Q: The target is the molybdopterin synthase sulfur carrier subunit from a Gammaproteobacteria bacterium, possibly just one domain of it, with this sequence: MATLFFNSELEKITERRKIYIKSKTYKDFIEEVLSIFPDLQGSGLMEMALAIDGEIIHEPFLVAIPDNSELHFVFKISGG

The starting binder is a 125-residue nanobody, numbered sequentially rather than by an antibody scheme: QVQLVESGGGSVQAGGSLRLSCAASGRTIIHYNMAWFRQAPGKERENVAVIDPFGEDTYYAESVKGRFTISRDNAKNTVYLQMNSLKPEDTAVYYCAAVKIGRRLSVSEKDYDYWGQGTQVTVSS

Predicted complex (target, then binder):
């Protein structure tokens, strides 16, 4: 399984720093997070970038989530 | 949807040790706070210990602190209660309980959604 760490904005809603993730695909991972924290439904999780072990994944629907990986949602920053 | 089954109960002399197990099925417990409660004859059910999914946040009732240890093995979907230095006052039915995370750790039985059937622990003097 993997570990998802919440950024400070998401932590205001979840009231915890991290959770375990059992999902192996991005789609299942998003569904898993929302099943635990329904209040995140409006937080735009799929609009954030996903980092796996510190690497931003450009096409998250095409990759598997590795066991023992660390996951982060990262806000996408457009050039100004 | 989570089924909990306790085991490891029995009779032991005061000063002895027992290890209780709580096997979970139906769902993985990685998203659950897990707890042990106990009920002695003629008394209300009371919290013994609580543990979060990572084992980083734990609680122990004052009467068992330093003697009992709650732990979990998420890969085996199992929670344990190591009971050392047992006293006759520890005689009770011990229950495993679970509640989905999204609630803070609680010692109140009404906050727990899933319960096992209990296992008897008897400590003779």
């Amino acid at each position: 399984m993997a570990t998802l760490f919440f950024n400070s904005e998401l932590e205001k809603i979840t009231e915890r720093r991290k959770i375990y993730i059992k999902s192996k695909t991005y789609k299942d991972f998003i569904e898993e997070v929302l099943s635990i924290f329904p209040d995140l439904q409006g937080s735009g999780l799929m609009e954030m970038a996903l980092a796996i072990d510190g690497e931003i994944i450009h096409e998250p629907f095409l990759v598997a989530i590795p066991d023992n990986s660390e996951l982060h949602f990262v806000f996408k920053i457009s050039g100004g | 949807q989570v089924q909990l089954v306790e085991s490891g109960g029995g009779s032991v002399q005061a000063g002895g040790s027992l290890r209780l197990s709580c096997a979970a099925s139906g769902r993985t417990i990685i998203h659950y706070n897990m707890a042990w409660f106990r009920q002695a004859p003629g008394k209300e059910r009371e919290n013994v210990a609580v543990i979060d999914p990572f084992g980083e946040d734990t609680y122990y009732a004052e009467s068992v602190k330093g003697r009992f240890t709650i732990s979990r093995d998420n890969a085996k979907n199992t929670v344990y209660l190591q009971m050392n230095s047992l006293k006759p006052e520890d005689t009770a039915v011990y229950y495993c309980a679970a509640v989905k995370i999204g609630r803070r750790l609680s010692v109140s039985e009404k906050d727990y959604d899933y319960w096992g059937q209990g296992t008897q622990v008897t400590v003779s003097s």

How does it sit on the target?

A: Every structure and binding change here comes from a model's prediction for each variant, and none is measured. In CDR1, the binder's I30 rests against target M1 and Y20. Its neighbour H31 hydrogen-bonds to the target's Y20 backbone and to E32, and leans on target helix residues E32 and I36. In CDR2, F54 lies across the target's strand residues T3, K18, I19 and Y20, while E56 forms a salt bridge with target K18. In CDR3, I101 nestles against target R16, I19 and I36, and R104 pairs with target E15.

Q: The first step is F54Y in the binder's CDR2. If that were the only difference, would predicted binding remain the same?

A: No, it is predicted to decrease. F54 covers target T3, K18, I19 and Y20, but with tyrosine the model finds no reliable placement for the binder. Tyrosine only adds a hydroxyl, so this patch may have little room for an extra polar group. The starting design stays.

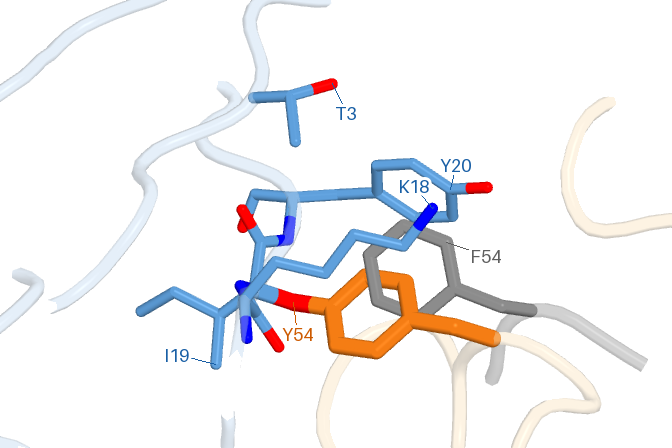
F54Y beside target T3, K18, I19 and Y20, with the old side chain gray, the new one orange and target residues blue, as in all the close-ups. Dashes in these pictures mark polar contacts in a single prediction; the discussion ignores those that don't recur across predictions.

Q: Is I101T/R104H, in CDR3, something I'd regret ordering?

A: Probably; predicted binding gets worse. I101's contacts with target R16, I19 and I36 and R104's salt bridge to target E15 give way to an uncertain pose. Threonine is smaller and more polar than isoleucine, and histidine is shorter than arginine and mostly uncharged. Either could be responsible, and neither is kept.

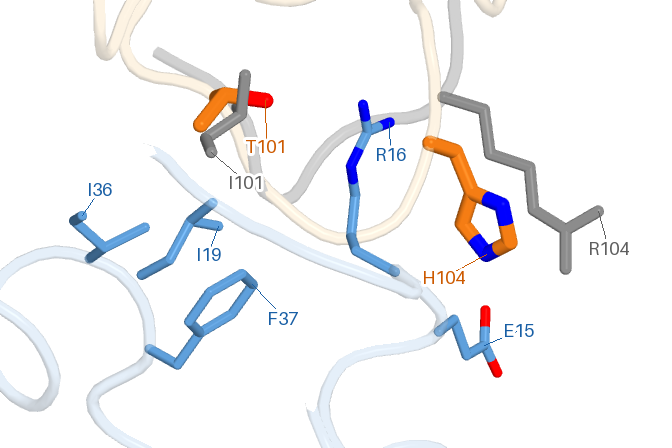
I101T/R104H with target E15, R16, I19, I36 and F37.

Q: What is the net effect of D113A, also in CDR3?

A: Essentially none is predicted. Neither aspartate nor alanine keeps steady contact with the target, so the lost charge has no evident partner there. The starting design remains the best design so far.

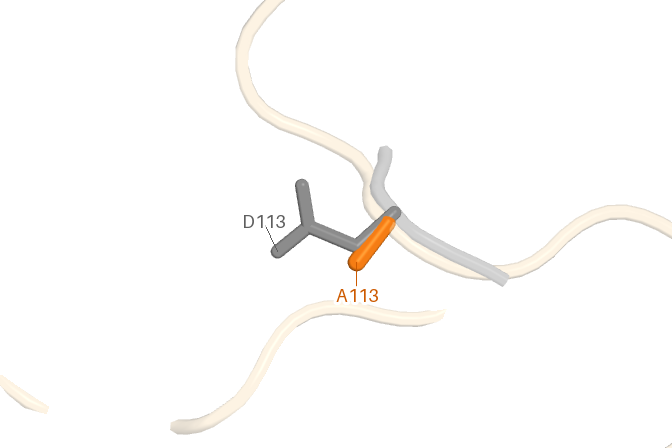
D113A, with no target residue near enough to draw.

Q: Could I30L, in CDR1, cost the binder some of its grip?

A: Yes, the predicted grip loosens. I30 sits against target M1 and Y20, whereas the leucine variant cannot be placed with confidence. The two side chains are the same size but branch at different carbons, which suggests that shape matters here beyond simple hydrophobicity. I30 stays.

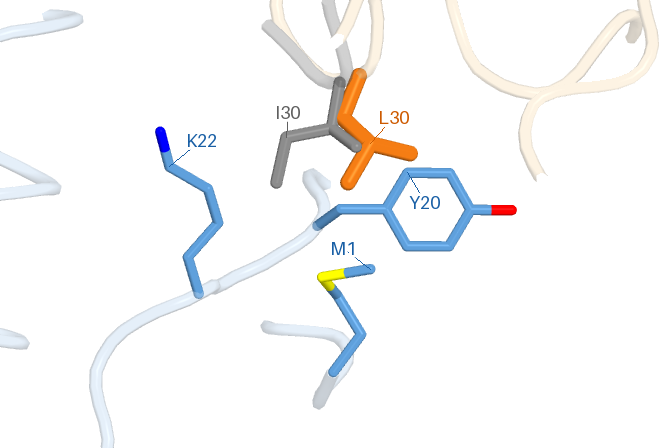
I30L with target M1, Y20 and K22.

Q: How does Y112F, in CDR3, alter the way the binder recognises the target?

A: Recognition is predicted to improve. Neither ring touches the target consistently, so the contacts don't explain the gain. Y112F is carried forward into the best design so far.

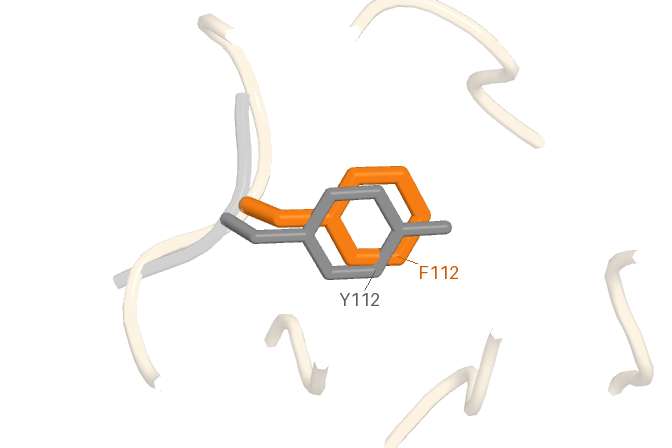
Y112F, with no target residue within drawing range.

Q: If P53A, in CDR2, were the only change to that design, would binding be expected to hold steady?

A: No, it is predicted to fall sharply. P53 lies against target Y20, and with alanine there is no dependable pose. Proline offers a ring for an aromatic side chain to rest on and also restricts the backbone, so it may help position the neighbouring F54 too. Proline stays.

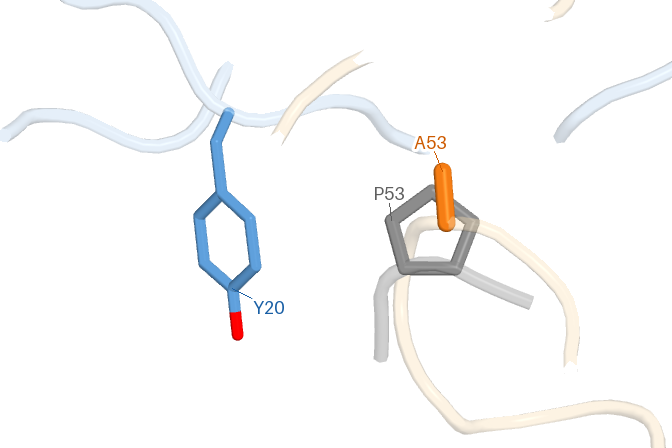
P53A beside target Y20.

Q: Would I regret ordering I101V, in CDR3?

A: Probably; binding is predicted to weaken. In the best design so far, I101 presses against target R16 and I36, while valine only grazes them. Valine has the same branching but one carbon fewer, so reach seems to matter, which would also fit the earlier threonine variant. I101 is retained.

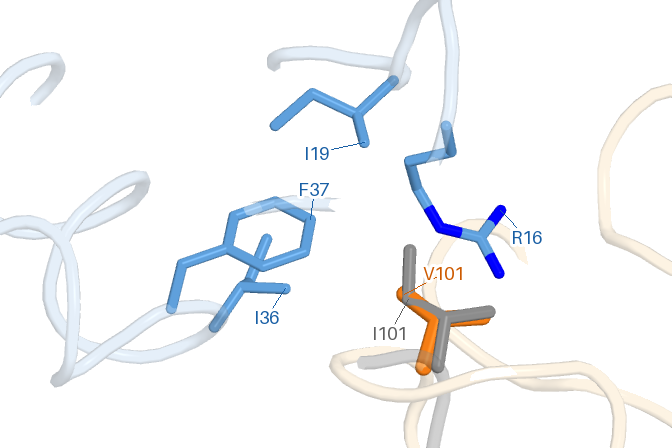
I101V with target R16, I19, I36 and F37.

Q: What is the net effect of F54Y when it is made on the design carrying Y112F?

A: A large net loss in predicted binding. Once more, phenylalanine's contacts with target T3, K18, I19 and Y20 are replaced by an unresolved pose. The hydroxyl appears unwelcome in both backgrounds, and the mutation is dropped.

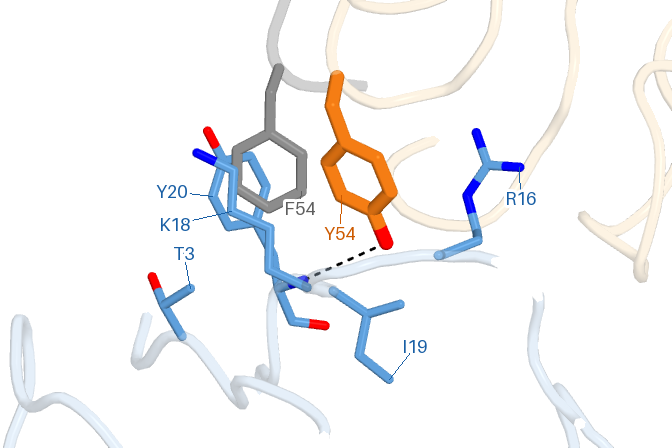
F54Y with target T3, R16, K18, I19 and Y20.

Q: Could F54N, at the same position, loosen the binder's hold?

A: Yes, the modelled hold loosens greatly, and the binder has no trustworthy placement. Asparagine is small and polar, and probably cannot replace the broad nonpolar face that phenylalanine lays across the target's strands. F54 stays.

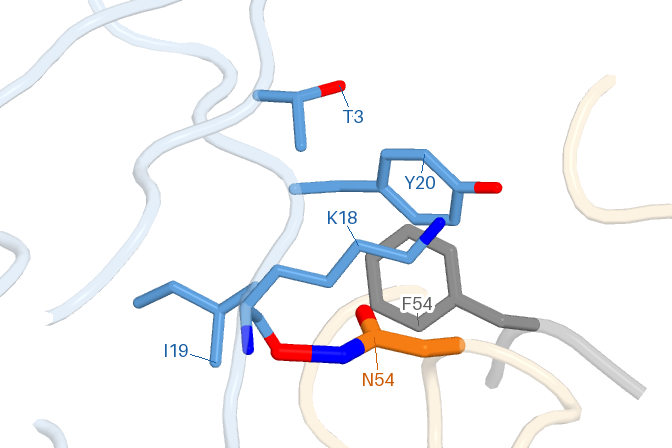
F54N with target T3, K18, I19 and Y20.

Q: What does K100L/R104K, in CDR3, do to recognition?

A: Predicted recognition improves. K100 only brushes target S35 and I36, whereas leucine settles against I36, a natural hydrophobic partner. Position 104 stays positive and touches target E15 lightly both before and after. The backbone of the binder's I101 also gains a hydrogen bond to target R16. The leucine contact is a plausible contributor, but this step cannot separate the mutations. Both are carried forward.

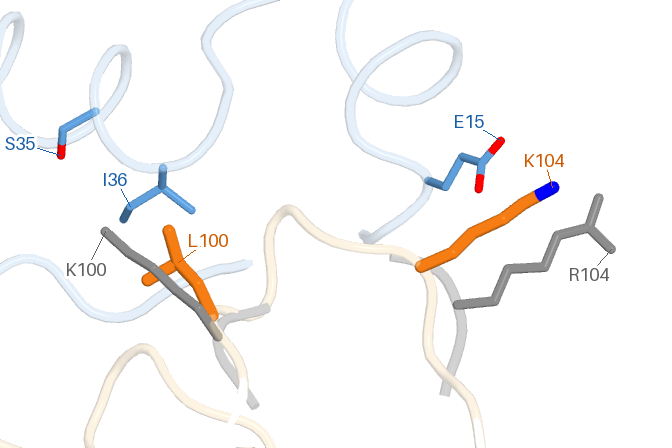
K100L/R104K with target E15, S35 and I36.

Q: With N33D in CDR1 as the only difference from the best design so far, would binding stay the same?

A: No, it is predicted to increase. N33 has no lasting contact with the target, but aspartate forms a salt bridge with target R16. The two side chains are nearly the same shape, so the new negative charge is the likely reason. N33D is kept.

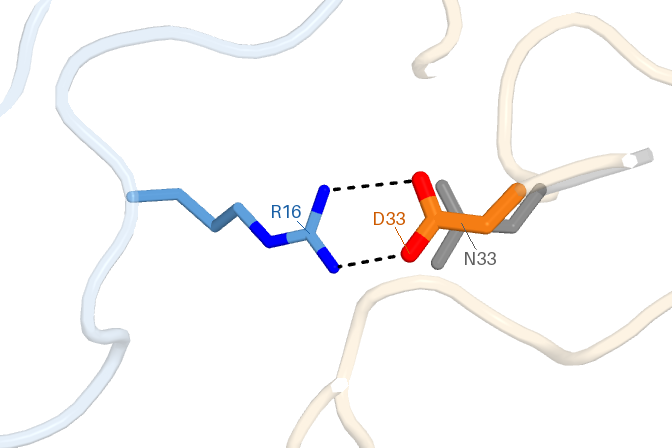
N33D beside target R16.

Q: Is G102S, in CDR3, an order I'd regret?

A: No, it improves predicted binding. Glycine just skims target I36 and F37, while serine rests against F37, and the binder's L100 shows renewed packing on target I36. A small side chain may fill a gap and steady the loop, since serine allows less backbone freedom than glycine. G102S joins the best design so far.

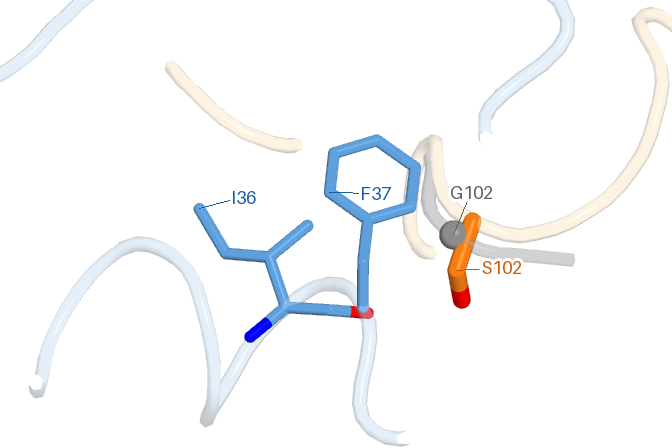
G102S with target I36 and F37.

Q: What is the net result of D52Q, in CDR2?

A: A large predicted loss in binding. D52 makes only glancing contact with target R16, yet the glutamine variant has no convincing pose. So light a contact hardly explains the loss. The negative charge may suit the nearby arginine, or the short side chain may support the shape of CDR2. D52 stays.

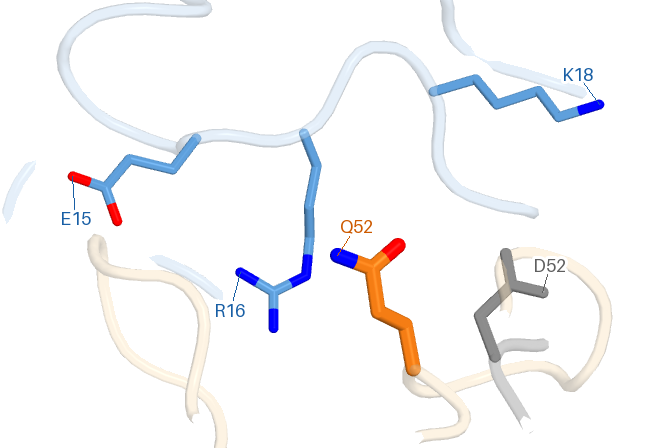
D52Q with target E15, R16 and K18.

Q: Could I30M/D33Y, in CDR1, cost some grip?

A: Yes, a great deal of it, according to the prediction. Beforehand, I30 contacts target M1 and Y20 and D33 pairs with target R16; afterwards the model cannot settle on a placement. Methionine lacks isoleucine's branched shape, and tyrosine puts a bulky neutral ring where a charge was. Their shares of the loss are unknown, and neither is kept.

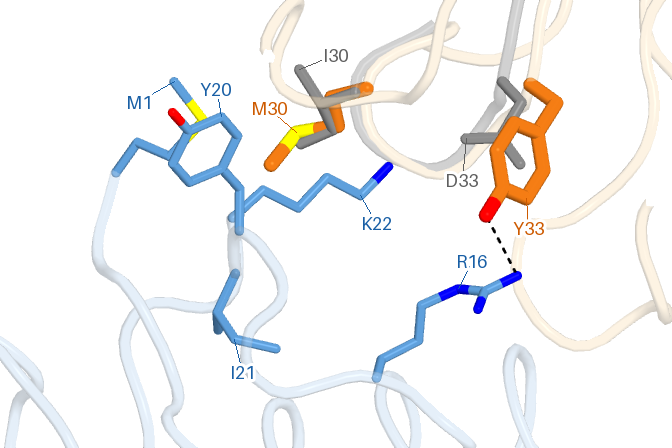
I30M/D33Y with target M1, R16, Y20, I21 and K22.

Q: How does F54I, in CDR2, affect recognition?

A: Predicted recognition becomes much worse. Isoleucine still touches target K18, I19 and Y20 but no longer reaches T3. Elsewhere, the binder's I30 and P53 both lose target Y20, I30 picks up target K22, and K104 loses its contact with target E15. Hydrophobicity alone seems insufficient: the flat ring may seat the binder so that its other contacts line up. F54 is retained.

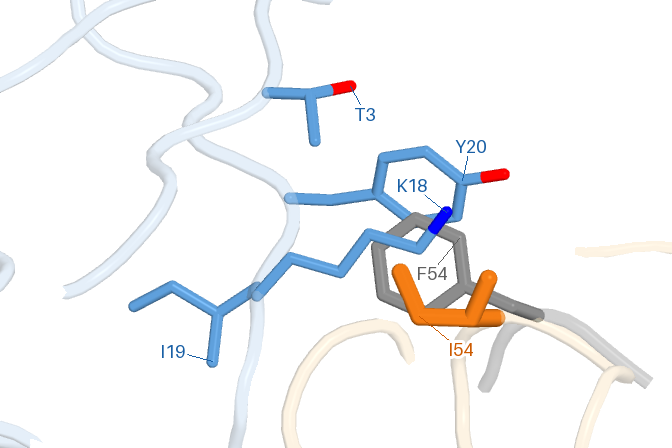
F54I with target T3, K18, I19 and Y20.

Q: If V107I/F112Y, in CDR3, were the only difference, would binding remain the same?

A: Yes, it is predicted to stay about the same. Neither position has a stable target contact before or after. Tyrosine returns at 112 without an evident cost, so either V107I offsets it or the earlier benefit of phenylalanine depends on the background. The best design so far keeps V107 and F112.

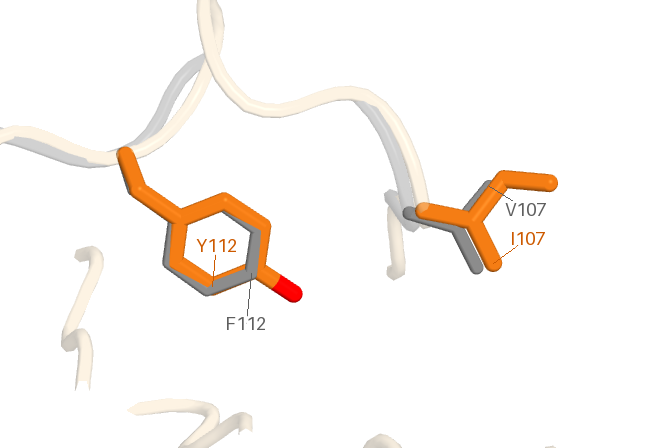
V107I/F112Y, with no target residue close enough to show.

Q: Would I be sorry to have ordered F54D, in CDR2?

A: Probably; predicted binding gets far worse. The ring's contacts with target T3, K18, I19 and Y20 give way to no clear pose. Although target K18 is positive, a short, charged side chain appears to be no substitute for a flat nonpolar one. Phenylalanine stays.

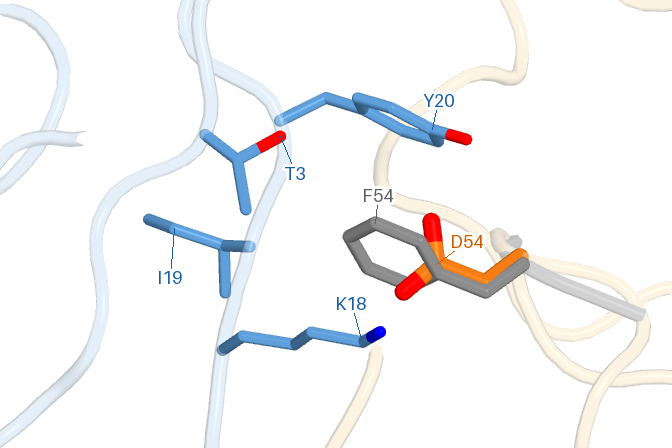
F54D, laid onto the earlier design's pose, with target T3, K18, I19 and Y20.

Q: What is the net effect of S102Y/L105I, in CDR3?

A: No appreciable change is predicted. S102 sits against target F37, while tyrosine instead reaches target P38 and D39 and hydrogen-bonds to D39. Position 105 only brushes target R16 with either side chain. The new contacts may simply compensate for the old one, though the mutations' separate effects are unknown. Neither is carried forward.

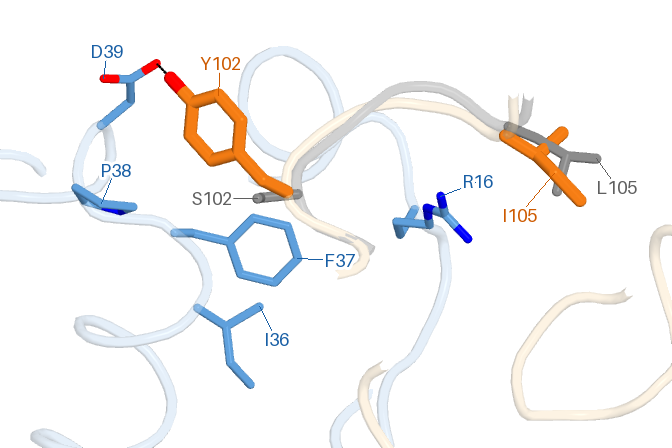
S102Y/L105I with target R16, I36, F37, P38 and D39.

Q: Which design comes out best overall?

A: The one carrying N33D/K100L/G102S/R104K/Y112F, with this sequence: QVQLVESGGGSVQAGGSLRLSCAASGRTIIHYDMAWFRQAPGKERENVAVIDPFGEDTYYAESVKGRFTISRDNAKNTVYLQMNSLKPEDTAVYYCAAVLISRKLSVSEKDFDYWGQGTQVTVSS

It is predicted to bind far better than the starting design, and its interface is modelled with confidence. The starting contacts of I30, H31, F54 and E56 remain. Target R16 now pairs with the binder's D33 and hydrogen-bonds to the backbones of the binder's I101 and R103, and I101 also reaches target F37.

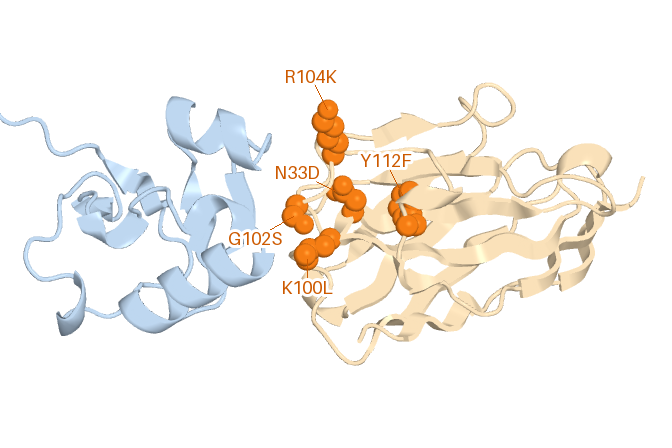
The whole final complex, with the target pale blue, the binder pale orange and the side chains that differ from the start as orange spheres.

Q: So what does this target want from a binder?

A: The predictions favor a closely fitted nonpolar surface over the target's strands around Y20. That means phenylalanine at binder position 54, proline at 53 and isoleucine at 30. Binder H31 and E56 supply polar contacts to target E32 and K18, though neither is varied here.

Around target I36 and F37, they favor a full-length isoleucine at binder position 101 and serine over glycine at 102. Leucine at 100 fits there too, although it arrives together with the lysine at 104 that lies against target E15. Near target R16, they favor aspartate at binder positions 33 and 52. Phenylalanine at 112 is a less certain preference, with no contact to explain it.

The changes to avoid, on these predictions, are shortening I101, removing those aspartates or the proline, and replacing F54 with a polar, charged or branched side chain. Even swaps as mild as F54Y and I30L lower predicted binding, so the favored design preserves that core and adds charge pairing and packing around it.